Designing an antibody against an Anaerostipes helix-turn-helix protein

A phenylalanine projects from a helix of our target, an HTH domain-containing protein from Anaerostipes, offering an aromatic surface to a binder. The sequence shown may be just one domain of the protein.

Target: MKRRSTEIMQAILRSKENDISAKQFMSRYDISRRTLKNDINEINDFLKTISMEEILITEDGSFKFGGGCLTEKQ

Starting antibody Fv: VH: QVQLVQSGAEVKKPGSSVKVSCKASGGTFSKAAISWVRQAPGQGLEWMGRIDPEDGTTNYAQKFQGRVTITADKSTSTAYMELSSLRSEDTAVYYCARDLGDGKYGYNILAYWGQGTLVTVSS VL: DIQMTQSPSSVSASVGDRVTITCRASQGEDYLVAWYQQTPGKAPKLLIYAGFLRHSGVPSRFSGSGSGTDFTLTISSLQPEDFATYYCQQTSPTSGTFGPGTKVDIK

In silico complex, binder last:
Amino acid sequence: MKRRSTEIMQAILRSKENDISAKQFMSRYDISRRTLKNDINEINDFLKTISMEEILITEDGSFKFGGGCLTEKQ
Amino acid sequence: QVQLVQSGAEVKKPGSSVKVSCKASGGTFSKAAISWVRQAPGQGLEWMGRIDPEDGTTNYAQKFQGRVTITADKSTSTAYMELSSLRSEDTAVYYCARDLGDGKYGYNILAYWGQGTLVTVSS
Amino acid sequence: DIQMTQSPSSVSASVGDRVTITCRASQGEDYLVAWYQQTPGKAPKLLIYAGFLRHSGVPSRFSGSGSGTDFTLTISSLQPEDFATYYCQQTSPTSGTFGPGTKVDIK
Repeated sequence: MKRRSTEIMQAILRSKENDISAKQFMSRYDISRRTLKNDINEINDFLKTISMEEILITEDGSFKFGGGCLTEKQ
Repeated sequence: QVQLVQSGAEVKKPGSSVKVSCKASGGTFSKAAISWVRQAPGQGLEWMGRIDPEDGTTNYAQKFQGRVTITADKSTSTAYMELSSLRSEDTAVYYCARDLGDGKYGYNILAYWGQGTLVTVSS
Repeated sequence: DIQMTQSPSSVSASVGDRVTITCRASQGEDYLVAWYQQTPGKAPKLLIYAGFLRHSGVPSRFSGSGSGTDFTLTISSLQPEDFATYYCQQTSPTSGTFGPGTKVDIK
């Protein structure tokens, strides 16, 4: 997994959902929303391998875990 | 609960081969990679390679390429590591370990370990 | 091709001390770091993966940090059972190189 994707994943997983936004990552890394989405896809491929719910970008640019059966234990 | 049980200790002569078994129980055998890691006396851990039991895909550390063969038998939930052309520096405890992650996209995060198998190579 | 180094190679510390172990990768791309504890005569035990995630049953005094080439394992308040050797590992789908280890002795 790319270094940028690793850093984004760690930031999202360490923080409350409302403290981190897609705009912050796009600005920090000077990347497009498409590039960020590709990074999130790579992160989600990794999260799947450890049986964690995927990360979604909300319409307002926040992050949340996917629905349904939550991986409540970390 | 995932459990890995390895075959017993072996004493080998230089130039011979050894084949260590690792029987898995709990979880789904074919879903996660099995790695082999060795540790010489007083030394650190060396990752040797892995196998994806679903399709038999292997990856080997460059140091062991050409001498190690890792196989799996889904019908018995058992992985094997064979090391050929043994030398005295191959004296070590050999561990099998199951990846935390699923399938061929697992990251070699070794969550479950066998008890280890001592292989002694002496003249 | 990735080489991993660890610092210090050993440390003597008292119960209750904070212990910090560092690990450095020769290159900073395409991998995550895991940390393992090994007591003499036993198999290694996974502590931390993906740089900071604790494995099930690992006490909260163990924490991981870092990214790129520099990674840290911290034991916030050393306990008698933490006497062990600690290994970092570069993790990727095709490789799993270990660092040389750090021995933690109780003073």

Every structure here, and every gain, loss or tie, is estimated by computation rather than measured. H: and L: mark the antibody's heavy and light chains, each numbered sequentially, and residues without a prefix belong to the target.

At the outset, H:Tyr107, H:Ile109, L:Leu32 and L:Ala50 surround that phenylalanine, Phe46. H:Leu100 and L:Tyr49 rest against Ile50, while L:Phe52 lies across Gln10, Leu13 and Arg14. Each round is compared with the baseline, the best design so far.

Round 1. What follows from H:p.Tyr105Gly and H:p.Ile109Phe in CDR-H3, with L:p.Leu53Pro in CDR-L2?

Result: a predicted loss, so the baseline stays. H:Ile109 sits against Phe46, H:Tyr105 grazes Thr49, and L:Leu53 brushes Leu13 and Ile50. The variant cannot be placed reliably. A bulkier ring may crowd Phe46, while glycine and proline may each reshape a loop.

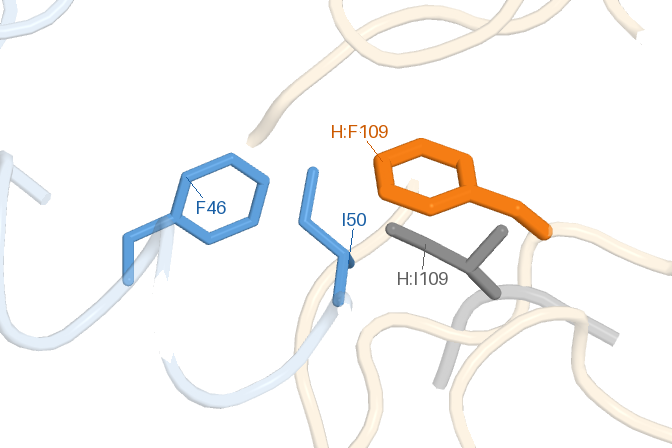
H:p.Ile109Phe beside Phe46 and Ile50, with the old side chain gray, the new one orange and target residues blue. Dashes in these pictures mark polar contacts in a single prediction; the text counts only contacts that most of the models share.

Round 2. How do H:p.Asp102Glu, H:p.Tyr107Leu and L:p.Phe52Leu fare?

Result: the variant underperforms in silico and is set aside. H:Asp102 only skims Thr49, but H:Tyr107 covers Phe46 and L:Phe52 spans the Gln10 helix. No dependable binding mode emerges. Leucine is hydrophobic too, but may be a poor replacement for these broad, flat rings.

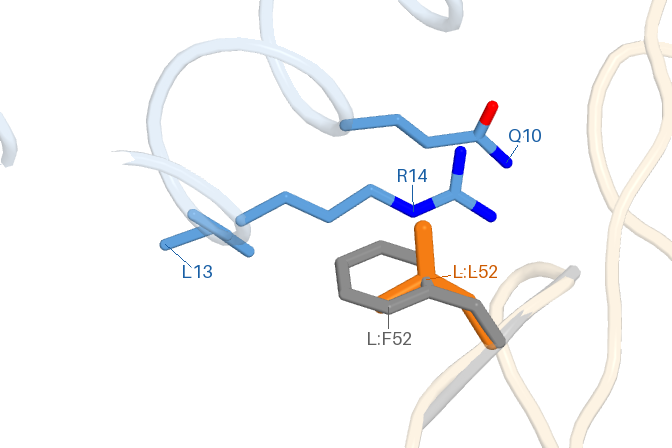
L:p.Phe52Leu overlaid on the baseline pose, with Gln10, Leu13 and Arg14.

Round 3. What about H:p.Tyr107Leu and L:p.Phe52Leu by themselves?

Result: again a predicted loss, and neither is kept. The pose remains uncertain, so the glutamate is not needed to explain round 2. At least one ring, on Phe46 or on the Gln10 helix, appears to matter.

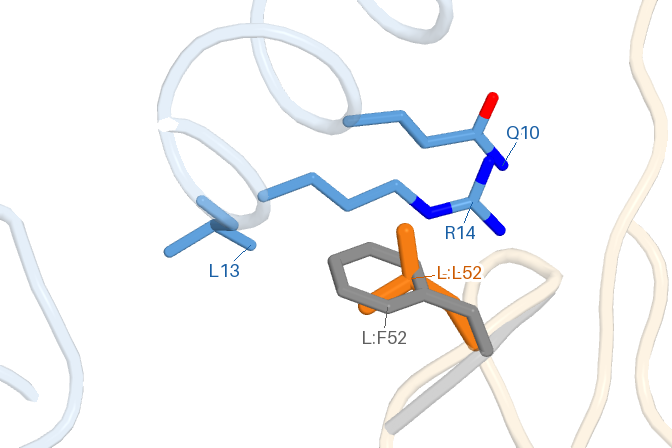
L:p.Phe52Leu near Gln10, Leu13 and Arg14.

Round 4. How does CDR-L1 respond to L:p.Gly28Tyr and L:p.Asp30Lys?

Result: the pair underperforms in silico and is dropped. L:Gly28 lies at the edge of Arg3, and L:Asp30 lightly touches Met1 and Lys2. The new contacts are uncertain. The target's N-terminus is basic, so lysine may be repelled there, although the added tyrosine could also interfere.

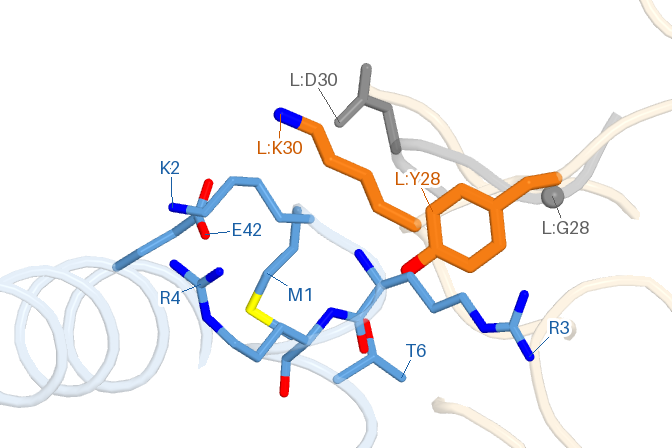
L:p.Asp30Lys and L:p.Gly28Tyr overlaid on the baseline pose, near Met1, Lys2 and Arg3.

Round 5. What do H:p.Asp102Glu, H:p.Tyr105Asn and L:p.Thr91Ser bring?

Result: a predicted gain, and all three enter the baseline. Position H:102 goes from skimming Thr49 to a backbone-to-backbone hydrogen bond with it. H:Asn105 grazes Thr49 as tyrosine does, and L:91 in CDR-L3 has no lasting contact either way. Elsewhere, L:Asp30 gains a hydrogen bond to the Met1 backbone, while H:Leu100 and L:Tyr49 lose their packing on Ile50. The bond to Thr49 uses no side-chain atoms, which suggests that the loop settles differently.

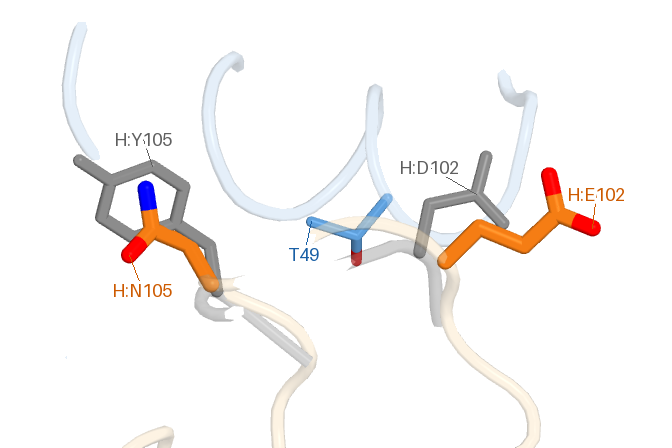
H:p.Asp102Glu and H:p.Tyr105Asn beside Thr49.

Round 6. What happens with L:p.Asp30Asn, L:p.Tyr31Thr and L:p.Phe52Gln?

Result: a large predicted loss leaves the baseline unchanged. L:Asp30 and L:Tyr31 hydrogen-bond to the Met1 backbone, L:Tyr31 also leans on Arg3, and L:Phe52 covers Gln10, Leu13 and Arg14. The variant finds no trustworthy placement. Removing a negative charge and two rings plausibly weakens both patches.

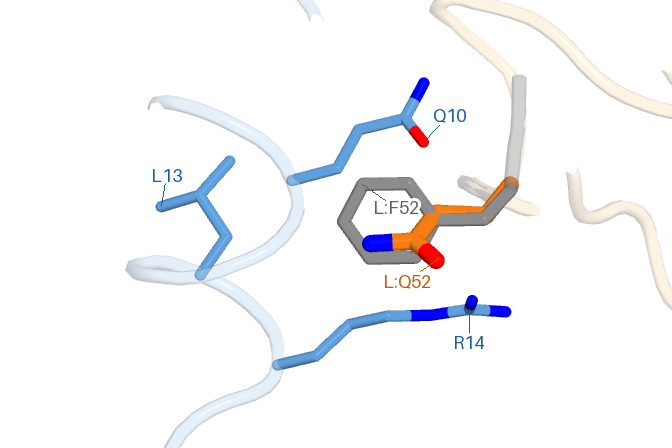
L:p.Phe52Gln overlaid on the baseline pose, with Gln10, Leu13 and Arg14.

Round 7. Where do H:p.Gly106Ser and L:p.Glu29Asp take us?

Result: this design outperforms the baseline in silico and replaces it. Before and after, H:106 just reaches Thr49 and L:29 just reaches Met1, so the contacts offer no explanation. Serine may restrain CDR-H3, and the shorter aspartate may hold its charge more steadily near the basic N-terminus.

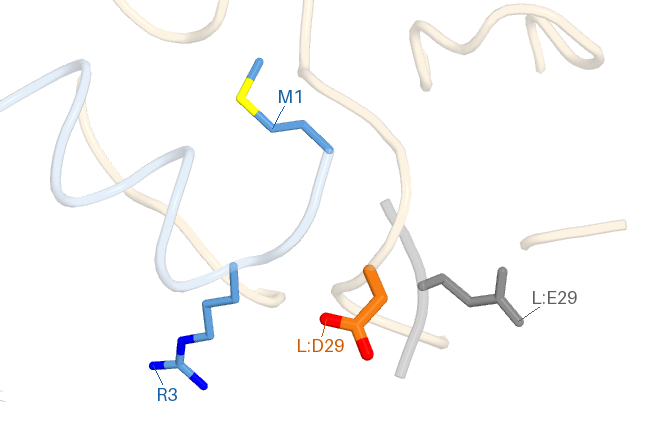
L:p.Glu29Asp near Met1 and Arg3.

Round 8. Suppose we combine H:p.Glu54Ala with the reversions H:p.Glu102Asp and H:p.Ser106Gly?

Result: a predicted loss, so none is adopted. H:54 in CDR-H2 makes no stable contact in either form, and H:106 still brushes Thr49. Aspartate at H:102 keeps the backbone bond to Thr49, so that bond does not require glutamate. These contacts leave the loss unexplained.

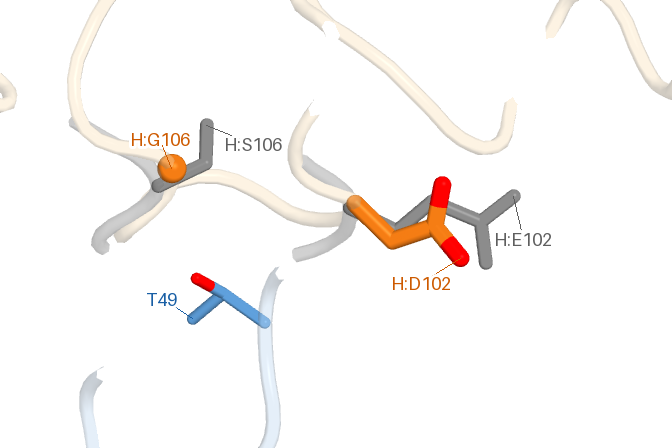
H:p.Glu102Asp and H:p.Ser106Gly beside Thr49.

Round 9. What is the effect of H:p.Gly101Asp with H:p.Ile109Leu?

Result: the variant underperforms by a wide margin in silico and is discarded. H:Gly101 passes close to Thr49 and Ile50, and H:Ile109 presses on Phe46. No clear pose is found. Aspartate may bring bulk and charge where there is little room, or leucine's different branching may fit Phe46 less well.

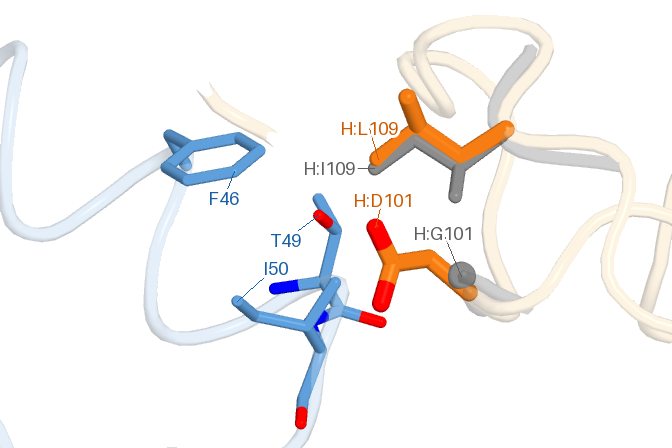
H:p.Gly101Asp and H:p.Ile109Leu overlaid on the baseline pose, with Phe46, Thr49 and Ile50.

Round 10. And H:p.Gly101Glu, joined by L:p.Tyr31Thr and L:p.Ala50Gly?

Result: a large predicted loss, and the baseline holds. In this baseline L:Tyr31 only brushes Met1 and Thr6, while L:Ala50 packs against Phe46. The variant's placement is unresolved. Glycine removes the methyl group next to Phe46, and glutamate may crowd the Thr49 and Ile50 surface.

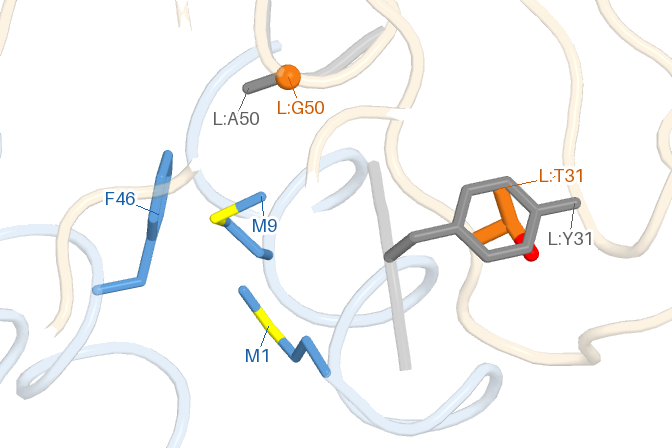
L:p.Ala50Gly and L:p.Tyr31Thr overlaid on the baseline pose, with Met1, Met9 and Phe46.

Round 11. How do H:p.Glu102Asp, H:p.Asn105Tyr and L:p.Asp29Pro compare?

Result: they underperform heavily in silico and are not retained. The baseline has H:Glu102 bonded to Thr49, H:Asn105 grazing it, and L:Asp29 grazing Met1. The variant has no reliable pose. Both heavy-chain residues are present in the starting design, so suspicion falls partly on proline, which removes a charge and constrains CDR-L1.

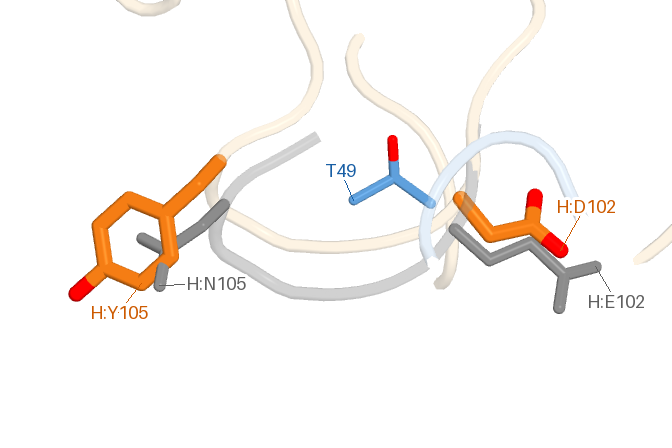
H:p.Asn105Tyr and H:p.Glu102Asp near Thr49.

Round 12. What comes of H:p.Asp52Ile in CDR-H2, with L:p.Ser92Asp and L:p.Pro93Arg in CDR-L3?

Result: a predicted tie, so the baseline remains. None of these positions steadily touches the target, before or after, which may be why such different chemistry is tolerated. L:Asp29 picks up a backbone-to-backbone hydrogen bond with Arg3, without an overall benefit.

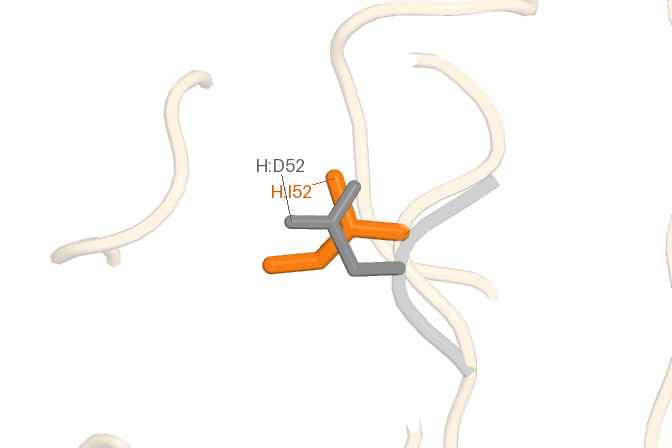
H:p.Asp52Ile, with no target residue close enough to draw.

Round 13. What of H:p.Asn108Phe together with L:p.Asp29Glu?

Result: the predicted loss is large, and both are dropped. H:108 has no persistent target contact, and either acid at L:29 merely touches Met1, so the contacts do not account for it. One possibility is that phenylalanine disturbs its neighbours H:Tyr107 and H:Ile109. Glutamate also undoes part of round 7.

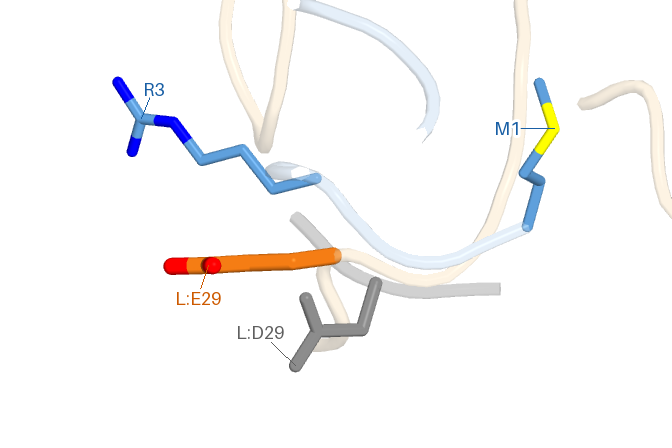
L:p.Asp29Glu near Met1 and Arg3.

Round 14. How does the interface take H:p.Gly101Tyr, H:p.Tyr107Phe and L:p.Leu32Ile?

Result: the design falls far below the baseline in silico and is set aside. H:Tyr107 and L:Leu32 both nestle against Met1 and Phe46, and the tyrosine also hydrogen-bonds to the Met1 backbone. The new arrangement is uncertain. Phenylalanine lacks the hydroxyl for that bond, isoleucine changes the packing shape, and a ring at H:101 may crowd Thr49 and Ile50.

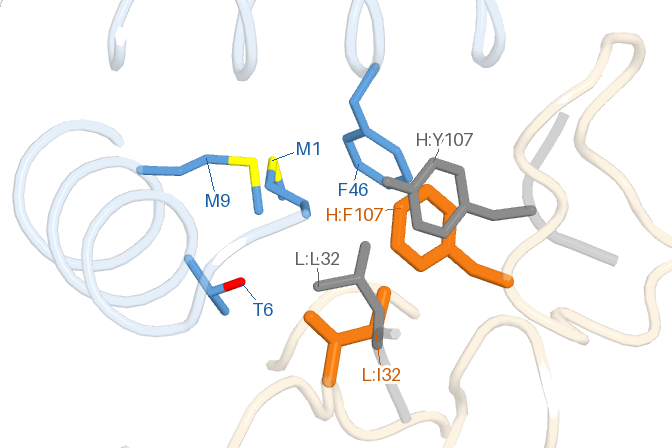
L:p.Leu32Ile and H:p.Tyr107Phe near Met1, Thr6, Met9 and Phe46.

Round 15. What do we get from H:p.Glu102Leu, H:p.Ser106Gln and L:p.Leu53Met?

Result: a large predicted loss, with nothing carried forward. H:Glu102 bonds to Thr49, H:Ser106 skims it, and L:Leu53 lightly meets Ile50 and Met52. No convincing pose results. Leucine could in principle make the same backbone bond, so an altered loop shape or crowding by the longer glutamine or methionine may be responsible.

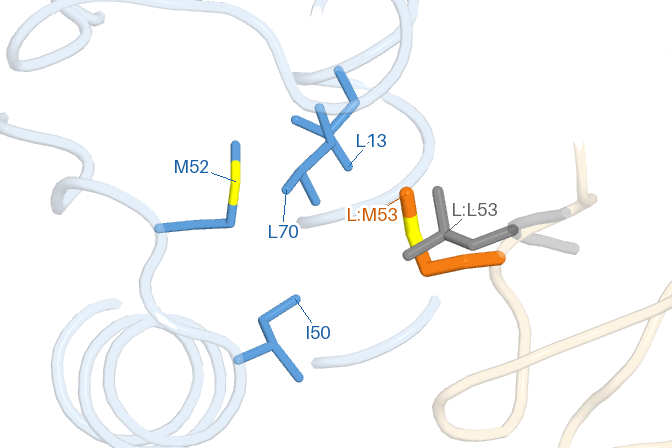
L:p.Leu53Met near Leu13, Ile50, Met52 and Leu70.

Round 16. What changes with H:p.Thr57Glu in CDR-H2, plus L:p.Pro93Lys and L:p.Gly96Ser in CDR-L3?

Result: the variant outperforms in silico and becomes the baseline. None of the three positions has a steady target contact, old or new. Yet H:Leu100 regains its packing on Ile50, H:Asn105 settles against Asp45, and L:Asp29 hydrogen-bonds to the Arg3 backbone. The effect is presumably indirect, perhaps through the positioning of neighbouring loops.

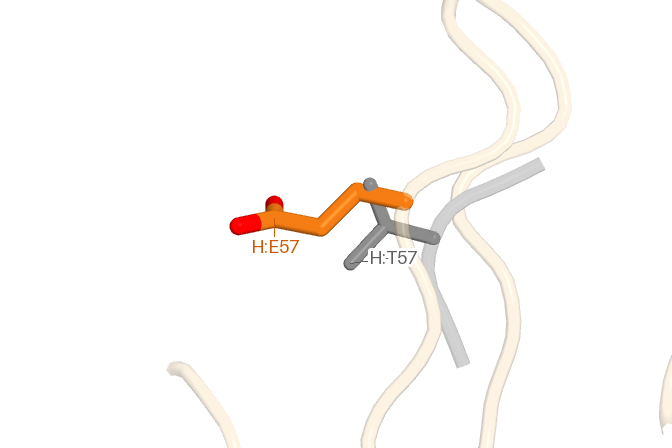
H:p.Thr57Glu, with no target residue near enough to show.

Round 17. What if we apply the reversions H:p.Glu102Asp, H:p.Ser106Gly and L:p.Ser96Gly?

Result: a predicted loss, so the baseline stands. H:102 keeps its backbone bond and L:96 stays out of steady contact. However, H:Ser106 now packs on Thr49, which glycine only grazes, and H:Asn105 loses its contact with Asp45. Together with round 8, this suggests that H:Glu102, H:Ser106 or both help to seat CDR-H3.

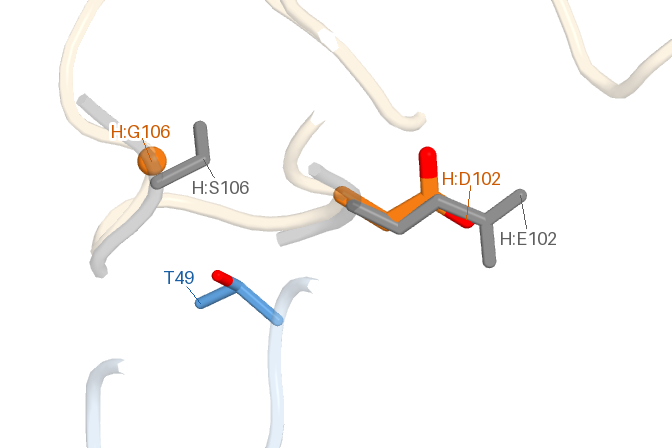
H:p.Glu102Asp and H:p.Ser106Gly beside Thr49.

Round 18. How do H:p.Leu100Tyr and H:p.Ser106Val perform?

Result: they underperform markedly in silico and are not kept. Tyrosine rests on Ile50 as leucine does, but valine gives up serine's contact with Thr49. H:Tyr107 now packs on Thr49 and loses its bond to Met1. The H:Glu102 bond to Thr49 and the H:Asn105 contact with Asp45 also disappear. Added bulk at either position seems to displace the loop.

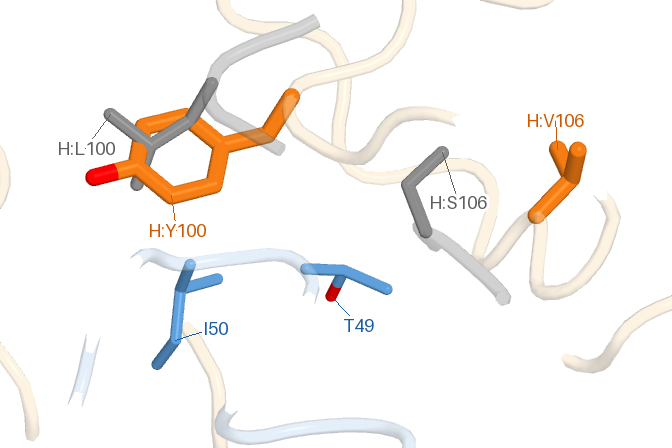
H:p.Leu100Tyr and H:p.Ser106Val near Thr49 and Ile50.

The best design is therefore the one from round 16, which carries the substitutions of rounds 5, 7 and 16. It far outperforms the starting antibody in silico, and its interface is predicted with confidence.

Final design: VH: QVQLVQSGAEVKKPGSSVKVSCKASGGTFSKAAISWVRQAPGQGLEWMGRIDPEDGETNYAQKFQGRVTITADKSTSTAYMELSSLRSEDTAVYYCARDLGEGKNSYNILAYWGQGTLVTVSS VL: DIQMTQSPSSVSASVGDRVTITCRASQGDDYLVAWYQQTPGKAPKLLIYAGFLRHSGVPSRFSGSGSGTDFTLTISSLQPEDFATYYCQQSSKTSSTFGPGTKVDIK

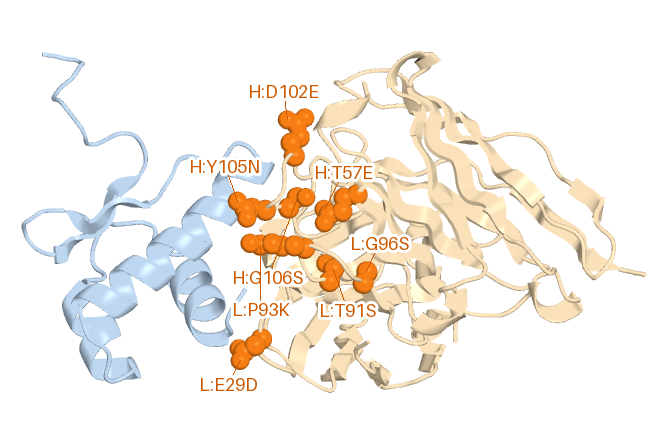
The whole final complex, with the target pale blue, the antibody pale orange, and side chains that differ from the start as orange spheres.

What, then, does this target want? Every round changes several residues, so preferences at single positions are inferences. Around Phe46, the predictions favor a close hydrophobic fit from H:Ile109, L:Leu32, L:Ala50 and H:Tyr107, whose hydroxyl can also reach the Met1 backbone. On the Gln10 helix they favor an aromatic ring at L:52, supported by backbone hydrogen bonds from L:Ala50 and framework L:Gly66 to Gln10 and from L:Gly64 to Arg14, with L:Ser67 bonding to Glu7.

At the basic N-terminus, they favor aspartates at L:29 and L:30, which hydrogen-bond to the backbones of Arg3 and Met1. Along Asp45, Thr49 and Ile50, they favor leucine at H:100, glycine at H:101, glutamate at H:102, and small polar residues at H:105 and H:106. They argue against removing the contacting rings, reshaping the side chains around Phe46, enlarging H:101, going beyond serine in size at H:106, or stripping negative charge from CDR-L1.